# Tuning a minibinder against TusC

The binder covers a surface of TusC where two helices lie beside the edge of a β-sheet. Leucine, isoleucine, methionine and phenylalanine side chains form a hydrophobic patch there, with charged residues around it. The target is a sulfurtransferase complex subunit from Pseudoalteromonas, and the binder is a 92-residue miniprotein.

Target sequence: MNNILVISKHGPYHQQSLRESLDMVLIFAAIDQQVIWLLEGAAVLSLVKNQRPSVQQQKDFTKAIGMLEIYDIESVYVCADALNKHGLSTDDLAIEVQIAYDNDKRALIKQVDKVVTL

Starting binder: GLYSKNYPYSAEIISEGETVIFEGKTFDDLIELIKKEKNKKNYDELEMIFFRRVGDKLEEYLKLKRKSLEEFLKKIVDAYDKMKKIIKKLNQ

A model of the two together, with the target as the first chain:
Amino acid sequence: MNNILVISKHGPYHQQSLRESLDMVLIFAAIDQQVIWLLEGAAVLSLVKNQRPSVQQQKDFTKAIGMLEIYDIESVYVCADALNKHGLSTDDLAIEVQIAYDNDKRALIKQVDKVVTL
Amino acid sequence: GLYSKNYPYSAEIISEGETVIFEGKTFDDLIELIKKEKNKKNYDELEMIFFRRVGDKLEEYLKLKRKSLEEFLKKIVDAYDKMKKIIKKLNQ
């Protein structure tokens, strides 16, 4: 069994890589791996409530975020600096997350066996 | 592989002393290649190791032991089916 940190840095509406991050997180969980998901930069926008995307892939991604709780994926972290940059608080997000400051990010990296950044 | 520079993701399947290597642009690409390999040959009692390129080095991010390649692929397909069903249910 692997402990894996998946780091997403790209936003939900302009890049396919964020959708691939979510798919990877969900697949790793489905194959009985321990996965932690950290969203940095524009990726934090993917979790914002009540989005109305104009592109089908973005619509599917927005709805898929709600599946994290159904899949018992509870280790979701968002970068504190990213929240501040975008004027967001955790109350703006569609799921419960933990805030990661720089020391938390360092601790997460030390905690896991593997890191993948998308 | 000699072409790994353009394909930052790779996977090894190790079974009965044989090793098969796959390279792709994404994790999903590796899964599609592995699906095709299952159509060519059945693998039992396998170890699967997944790597990504970071600079000039390959770093391991996933290592699995499975009874068969079919068992591994079934879990992947089941996960995608669950995601598809949930998305469909949310589209009222």
């Amino acid at each position: 069994m692997n402990n894996i940190l998946v780091i997403s840095k790209h936003g939900p509406y302009h890049q396919q890589s964020l959708r691939e991050s979510l798919d990877m997180v969900l697949i790793f969980a489905a194959i009985d791996q321990q996965v932690i998901w950290l969203l940095e930069g524009a990726a934090v926008l993917s979790l914002v409530k009540n989005q109305r995307p104009s592109v089908q892939q973005q619509k599917d991604f927005t709805k898929a975020i709600g599946m994290l709780e159904i899949y018992d994926i509870e280790s979701v972290y968002v970068c504190a600096d990213a929240l501040n940059k975008h004027g967001l608080s955790t109350d703006d997000l569609a799921i419960e997350v933990q805030i990661a400051y720089d020391n938390d990010k360092r601790a997460l990296i030390k905690q896991v066996d593997k890191v993948v950044t998308l | 592989g000699l072409y790994s520079k353009n394909y930052p993701y790779s996977a090894e399947i190790i079974s009965e002393g044989e090793t098969v290597i796959f390279e792709g642009k994404t994790f999903d690409d590796l899964i599609e290649l592995i699906k095709k390999e299952k159509n060519k040959k059945n693998y039992d009692e396998l170890e699967m190791i997944f790597f990504r390129r970071v600079g000039d080095k390959l770093e391991e991010y996933l290592k699995l032991k499975r009874k068969s390649l079919e068992e591994f692929l079934k879990k992947i397909v089941d996960a995608y089916d669950k995601m598809k069903k949930i998305i469909k249910k949310l589209n009222q």

All structures and binding outcomes here are computational predictions, and none comes from an assay. Each variant is made from, and compared with, the best design so far, which we call the template.

## Variant 1

The binder bearing Phe27 to Leu, Arg52 to Tyr and Lys75 to Gln is predicted to stick to the target far worse than the template. In the template, Phe27 in helix 2 rests on target Met24, Ile27 and Phe28. Arg52 in strand 3 hydrogen-bonds to the backbone of target Thr117, and Lys75 in helix 3 forms a salt bridge with target Asp32. The variant has no reliable pose, and the loss cannot be assigned to any one mutation.

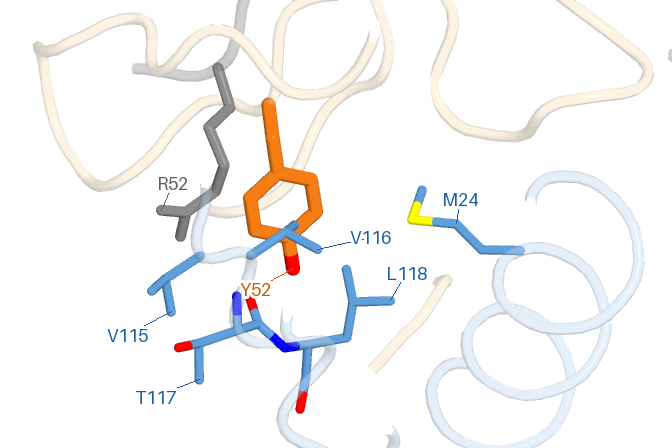
Binder Arg52 to Tyr, laid onto the template's pose near target Val116, Thr117 and Leu118, with the old side chain gray, the new one orange and target residues blue. These views use one predicted model apiece and draw its polar contacts as dashes; some don't hold up in repeat predictions, and the text doesn't count them.

## Variant 2

Met83 to Ile renders the binder more potent in predicted binding. This helix 3 position keeps its contacts with target Leu26 and Met67 and adds target Ile27, so the branched side chain may fit the hydrophobic patch more snugly. The variant becomes the template.

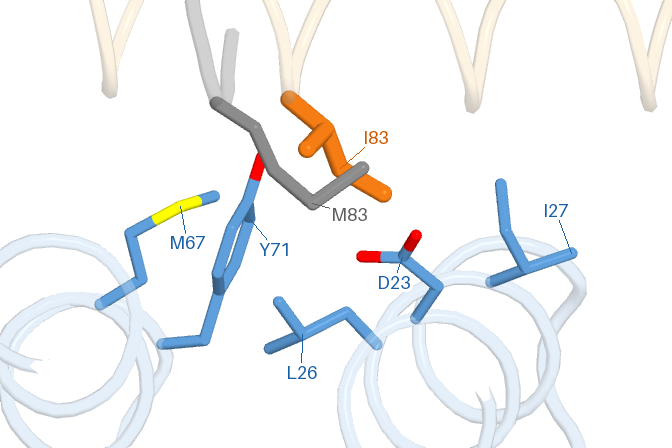
Binder Met83 to Ile, with target Leu26, Ile27 and Met67.

## Variant 3

For Pro8 to Lys, Lys57 to Ser and Lys75 to Arg, the computed verdict is a severely impaired binder. Neither Pro8, in a loop, nor Lys57, in strand 4, has a lasting target contact, and arginine could in principle keep the salt bridge to target Asp32. No dependable pose emerges, and the contacts do not explain why.

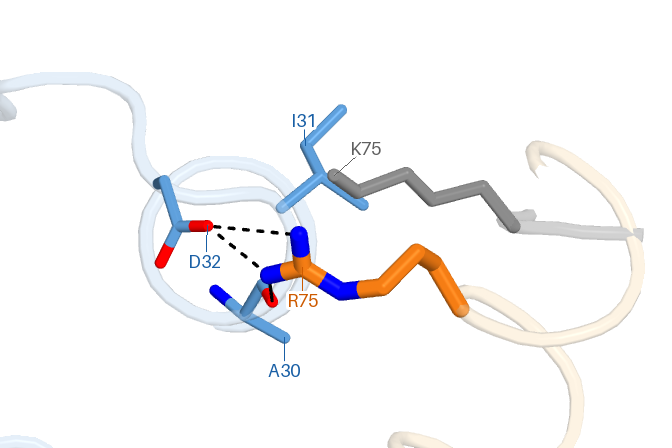
Binder Lys75 to Arg, with target Ala30, Ile31 and Asp32.

## Variant 4

Together, Leu64 to Ile, Ile83 back to Met and Ile87 to Phe make the modelled binding better. In helix 3, Phe87 reaches target Leu18, Arg19, Leu22 and Ala64, where isoleucine meets only target Met67. Met83 trades target Leu26 and Ile27 for Leu22 and Ala64, and position 64 in strand 4, previously at the fringe, settles against target Ile31.

The pose shifts, and binder Asp28 gains a salt bridge with target Arg19. The larger aromatic ring plausibly helps, but its effect is not isolated. All three mutations carry forward.

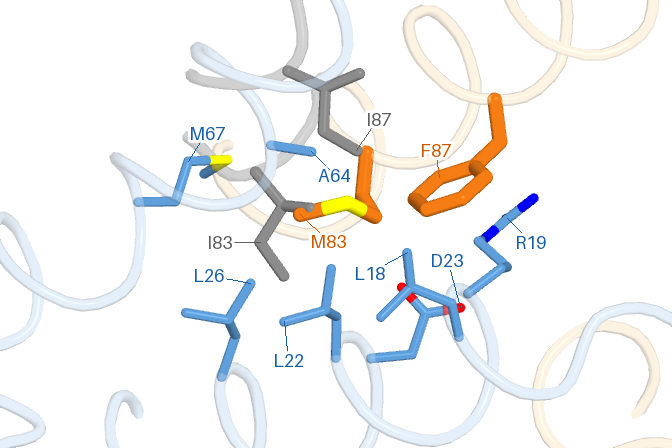
Binder Ile83 to Met and Ile87 to Phe, with the old binder laid onto the new pose near target Leu18, Arg19, Leu22, Ala64 and Met67.

## Variant 5

The Tyr61 to Glu variant is expected to bind far less avidly than the template. Tyr61, in strand 4, lies against target Met24, Phe28 and Val116. Burying a carboxylate among these nonpolar groups is probably costly, and the variant cannot be placed with confidence.

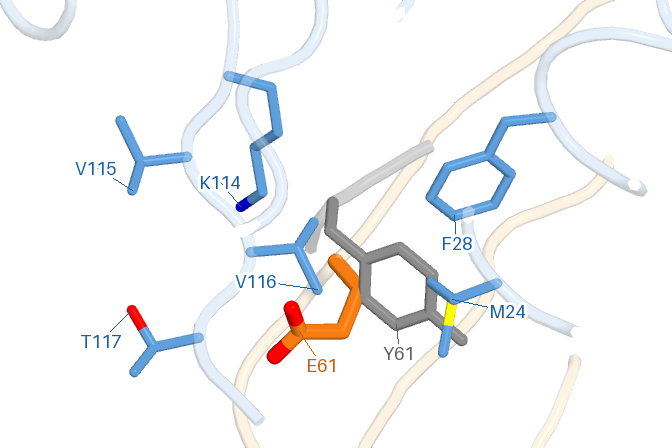
Binder Tyr61 to Glu, with target Met24, Phe28 and Val116.

## Variant 6

With Tyr9 to Glu, the binder is predicted to hold the target much more weakly than the template does. Tyr9, in strand 1, hydrogen-bonds to target Glu20 and leans on target Met24. The variant's pose is uncertain, but glutamate would likely lose the packing and repel the former hydrogen-bond partner.

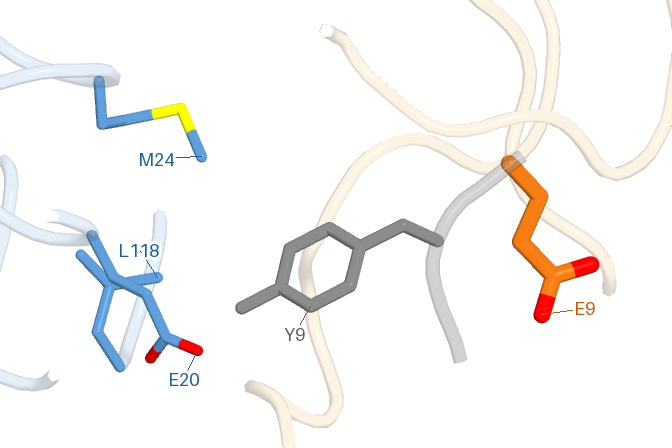
Binder Tyr9 to Glu, with target Glu20, Met24 and Leu118.

## Variant 7

Ala79 to Gly leaves the binder far less potent in computed binding. Ala79, in helix 3, sits against target Tyr71. Glycine removes the methyl group and may also loosen the helix, though there is no trustworthy pose to inspect.

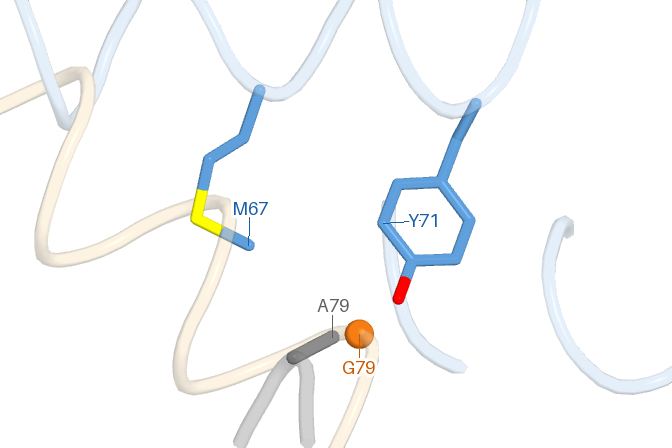
Binder Ala79 to Gly, laid onto the template's pose near target Met67 and Tyr71.

## Variant 8

For Asp78 to Gly, the predicted verdict is a greatly improved binder. This helix 3 position only grazes target Tyr71 before and after, so the contacts do not account for the gain. Nor does the usual rule that glycine destabilizes helices. The variant becomes the template.

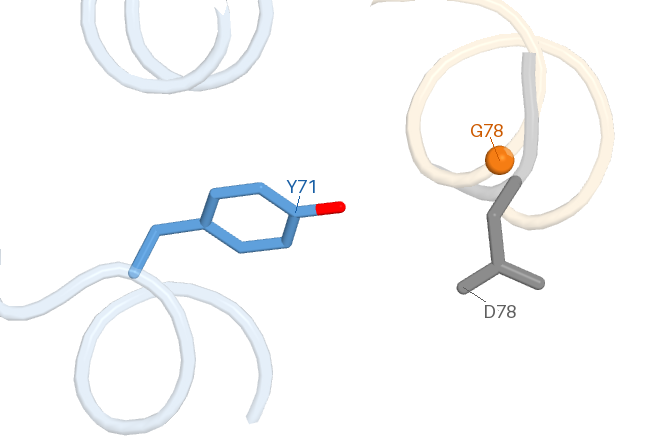
Binder Asp78 to Gly, with target Tyr71.

## Variant 9

Arg52 to Thr makes the modelled binding much worse. Arginine reaches the backbone of target Thr117 to form a hydrogen bond, whereas threonine merely brushes target Val116. The shorter side chain apparently cannot span the gap to the target's strand.

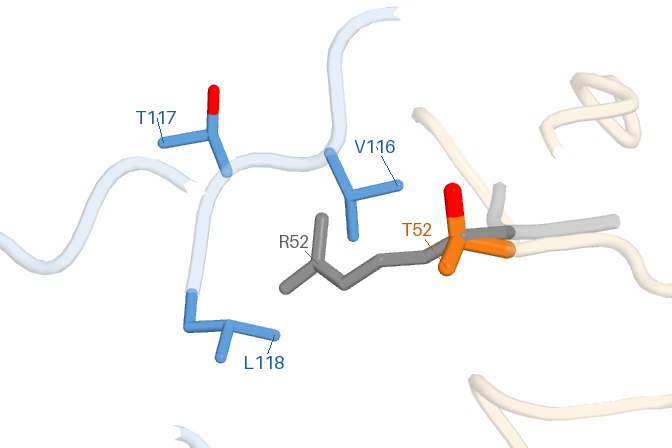
Binder Arg52 to Thr, with target Val116, Thr117 and Leu118.

## Variant 10

The Ile76 to Asp variant is expected to bind much less avidly than the template. Ile76, in helix 3, presses against target Ile27. Aspartate makes no consistent contact and the binder adopts a different pose, which suggests that a charge is poorly tolerated on this hydrophobic patch.

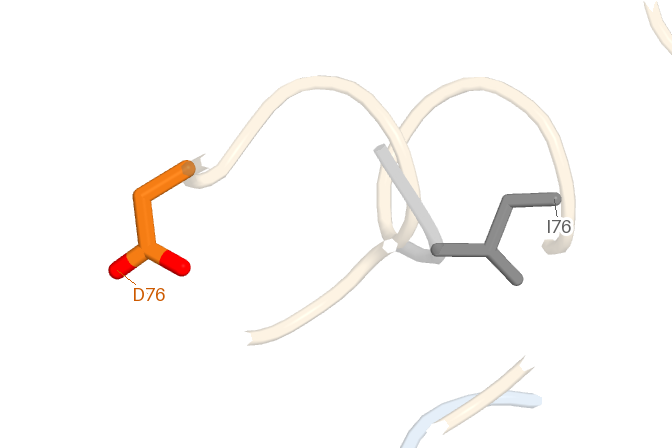
Binder Ile76 to Asp, with the old binder laid onto the new pose and no target residue close enough to draw.

## Variant 11

The binder carrying Leu62 to His is predicted to stick far less well than the template. Leu62, in strand 4, nestles among target Phe28, Ile31 and Gln33. The flat, more polar imidazole probably suits this largely nonpolar site poorly, and no convincing pose is found.

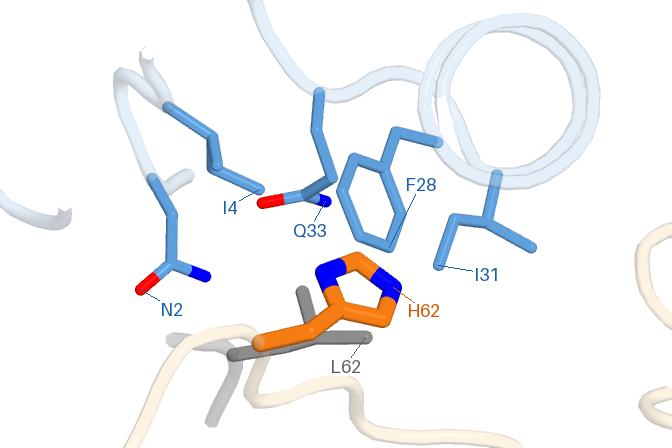
Binder Leu62 to His, laid onto the template's pose near target Phe28, Ile31 and Gln33.

## Variant 12

Tyr61 to Met renders the binder about as potent as the template in predicted binding. Methionine loses the contact with target Phe28 but keeps target Met24 and Val116. Set beside the glutamate in variant 5, this suggests that nonpolar bulk matters more here than the ring or its hydroxyl. The template retains Tyr61.

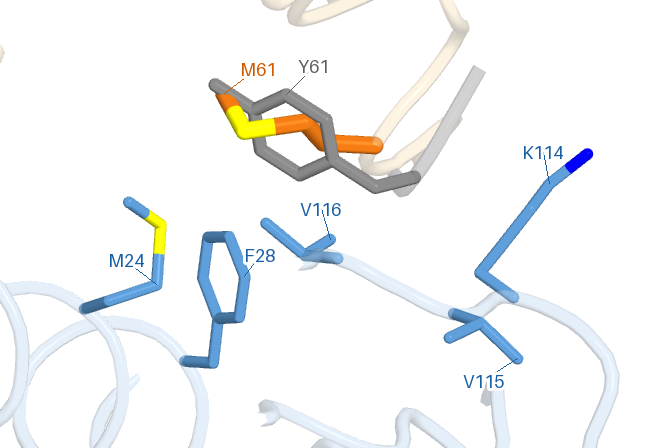
Binder Tyr61 to Met, with target Met24, Phe28 and Val116.

## Variant 13

For Ala79 to Trp, the computed verdict is a badly impaired binder. Alanine already touches target Tyr71, so an indole probably has too little room, and the variant has no reliable pose. Together with variant 7, this points to a narrow size preference.

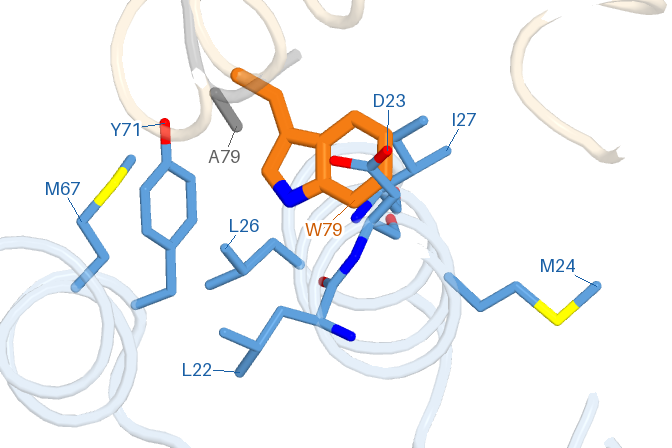
Binder Ala79 to Trp, laid onto the template's pose near target Leu26, Ile27, Met67 and Tyr71.

## Variant 14

Arg52 to Met, Lys63 to Ser and Met83 to Phe together make the predicted binding far worse. Met52 touches target Val116 but lacks the hydrogen bond to target Thr117. Ser63, in strand 4, keeps the backbone hydrogen bond to target Asn2, and Phe83 exchanges target Leu22 for Leu26. The salt bridge from binder Asp28 to target Arg19 also disappears. Variant 9 makes the loss of Arg52 a reasonable suspect, although the other mutations may contribute.

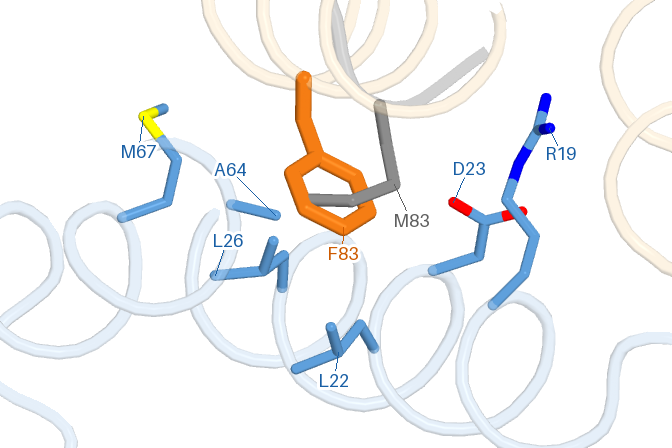
Binder Met83 to Phe, with target Leu22, Leu26, Ala64 and Met67.

## Variant 15

The variant with Arg52 to Asn, Ile64 to Phe and Met83 to Phe is expected to bind far less avidly than the template. Its placement is uncertain. Asparagine is probably too short to reach target Thr117, and the new rings may crowd target Ile31 and Met67, but these effects cannot be separated.

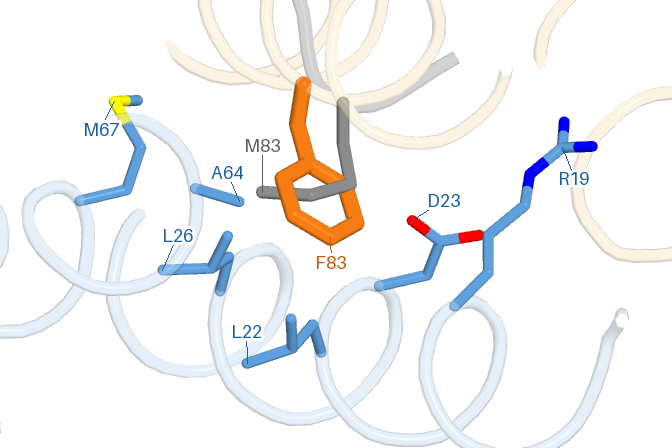
Binder Met83 to Phe, with target Leu22, Asp23, Ala64 and Met67.

## Variant 16

The binder bearing Lys89 to Glu is predicted to stick better than the template. Near the end of helix 3, lysine lies against target Asp60, whereas glutamate forms a salt bridge with target Lys63. This pairing may anchor the helix end, and nearby packing adjusts as binder Ile86 gains target Met67. The mutation carries forward.

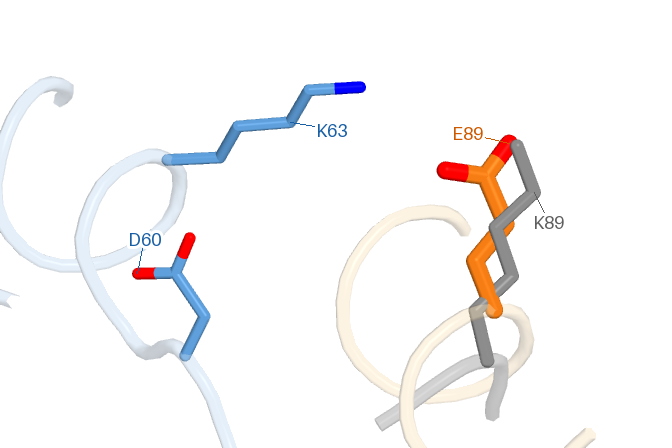
Binder Lys89 to Glu, with target Asp60 and Lys63.

## Variant 17

Leu62 to Met, Phe72 to Trp and Phe87 to Asn render the binder much less potent in modelled binding. Leu62 and the helix 3 residue Phe72 both contact target Ile31, while Phe87 lies among target Gln15, Leu18, Arg19, Phe61 and Ala64. A small polar asparagine would probably underfill that site, but without a dependable pose or single mutants the cause stays open.

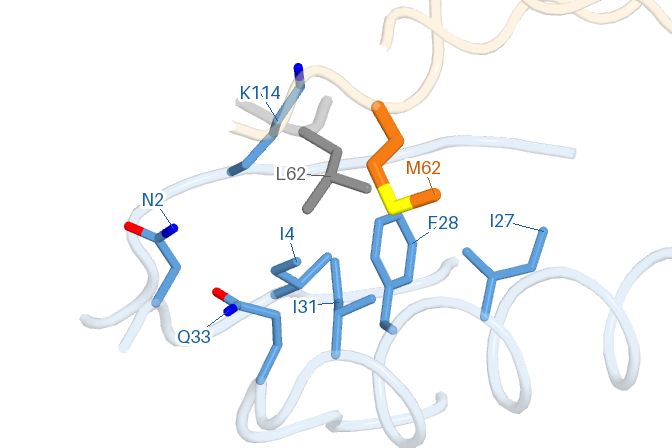
Binder Leu62 to Met, with target Asn2, Phe28, Ile31 and Gln33.

## Variant 18

For Ala79 to Gly on the current template, the predicted verdict is again a severely impaired binder. Ala79 now makes a backbone hydrogen bond to target Tyr71 as well as packing against it. The variant cannot be placed reliably. Losing the methyl group is a likely cause, and a second glycine next to binder Gly78 may further weaken the helix.

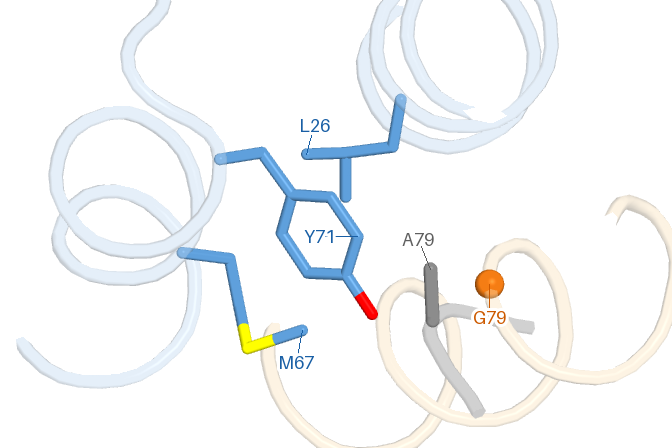
Binder Ala79 to Gly, laid onto the template's pose near target Leu26, Met67 and Tyr71.

## The best design and what TusC wants

Variant 16 is the best overall, with predicted binding far better than that of the start. It carries Leu64 to Ile, Asp78 to Gly, Ile87 to Phe and Lys89 to Glu, and its interface is modelled with confidence.

Final binder: GLYSKNYPYSAEIISEGETVIFEGKTFDDLIELIKKEKNKKNYDELEMIFFRRVGDKLEEYLKIKRKSLEEFLKKIVGAYDKMKKIFKELNQ

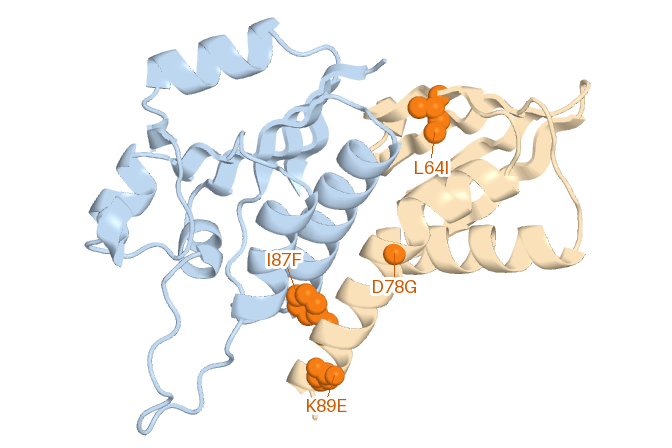
The whole final complex, with the target pale blue, the binder pale orange and the side chains that differ from the start as orange spheres.

The predictions favor nonpolar cover over target Met24, Ile27, Phe28 and Ile31, supplied by binder Phe27, Leu62, Ile64, Ile76 and either tyrosine or methionine at 61. Along binder helix 3, they favor alanine at 79 against target Tyr71 and, for reasons the contacts leave unclear, glycine at 78. Binder Met83 and Phe87 extend the hydrophobic face, although they are supported only as a set with Ile64.

Around this core, the favored polar side chains have the reach and chemistry to meet a specific partner: binder Tyr9 with target Glu20, binder Arg52 with the backbone of target Thr117, and binder Glu89 with target Lys63. In the binder, the predictions argue against acidic residues at 9, 61 or 76, histidine at 62, a short side chain at 52, and either glycine or a bulky ring at 79.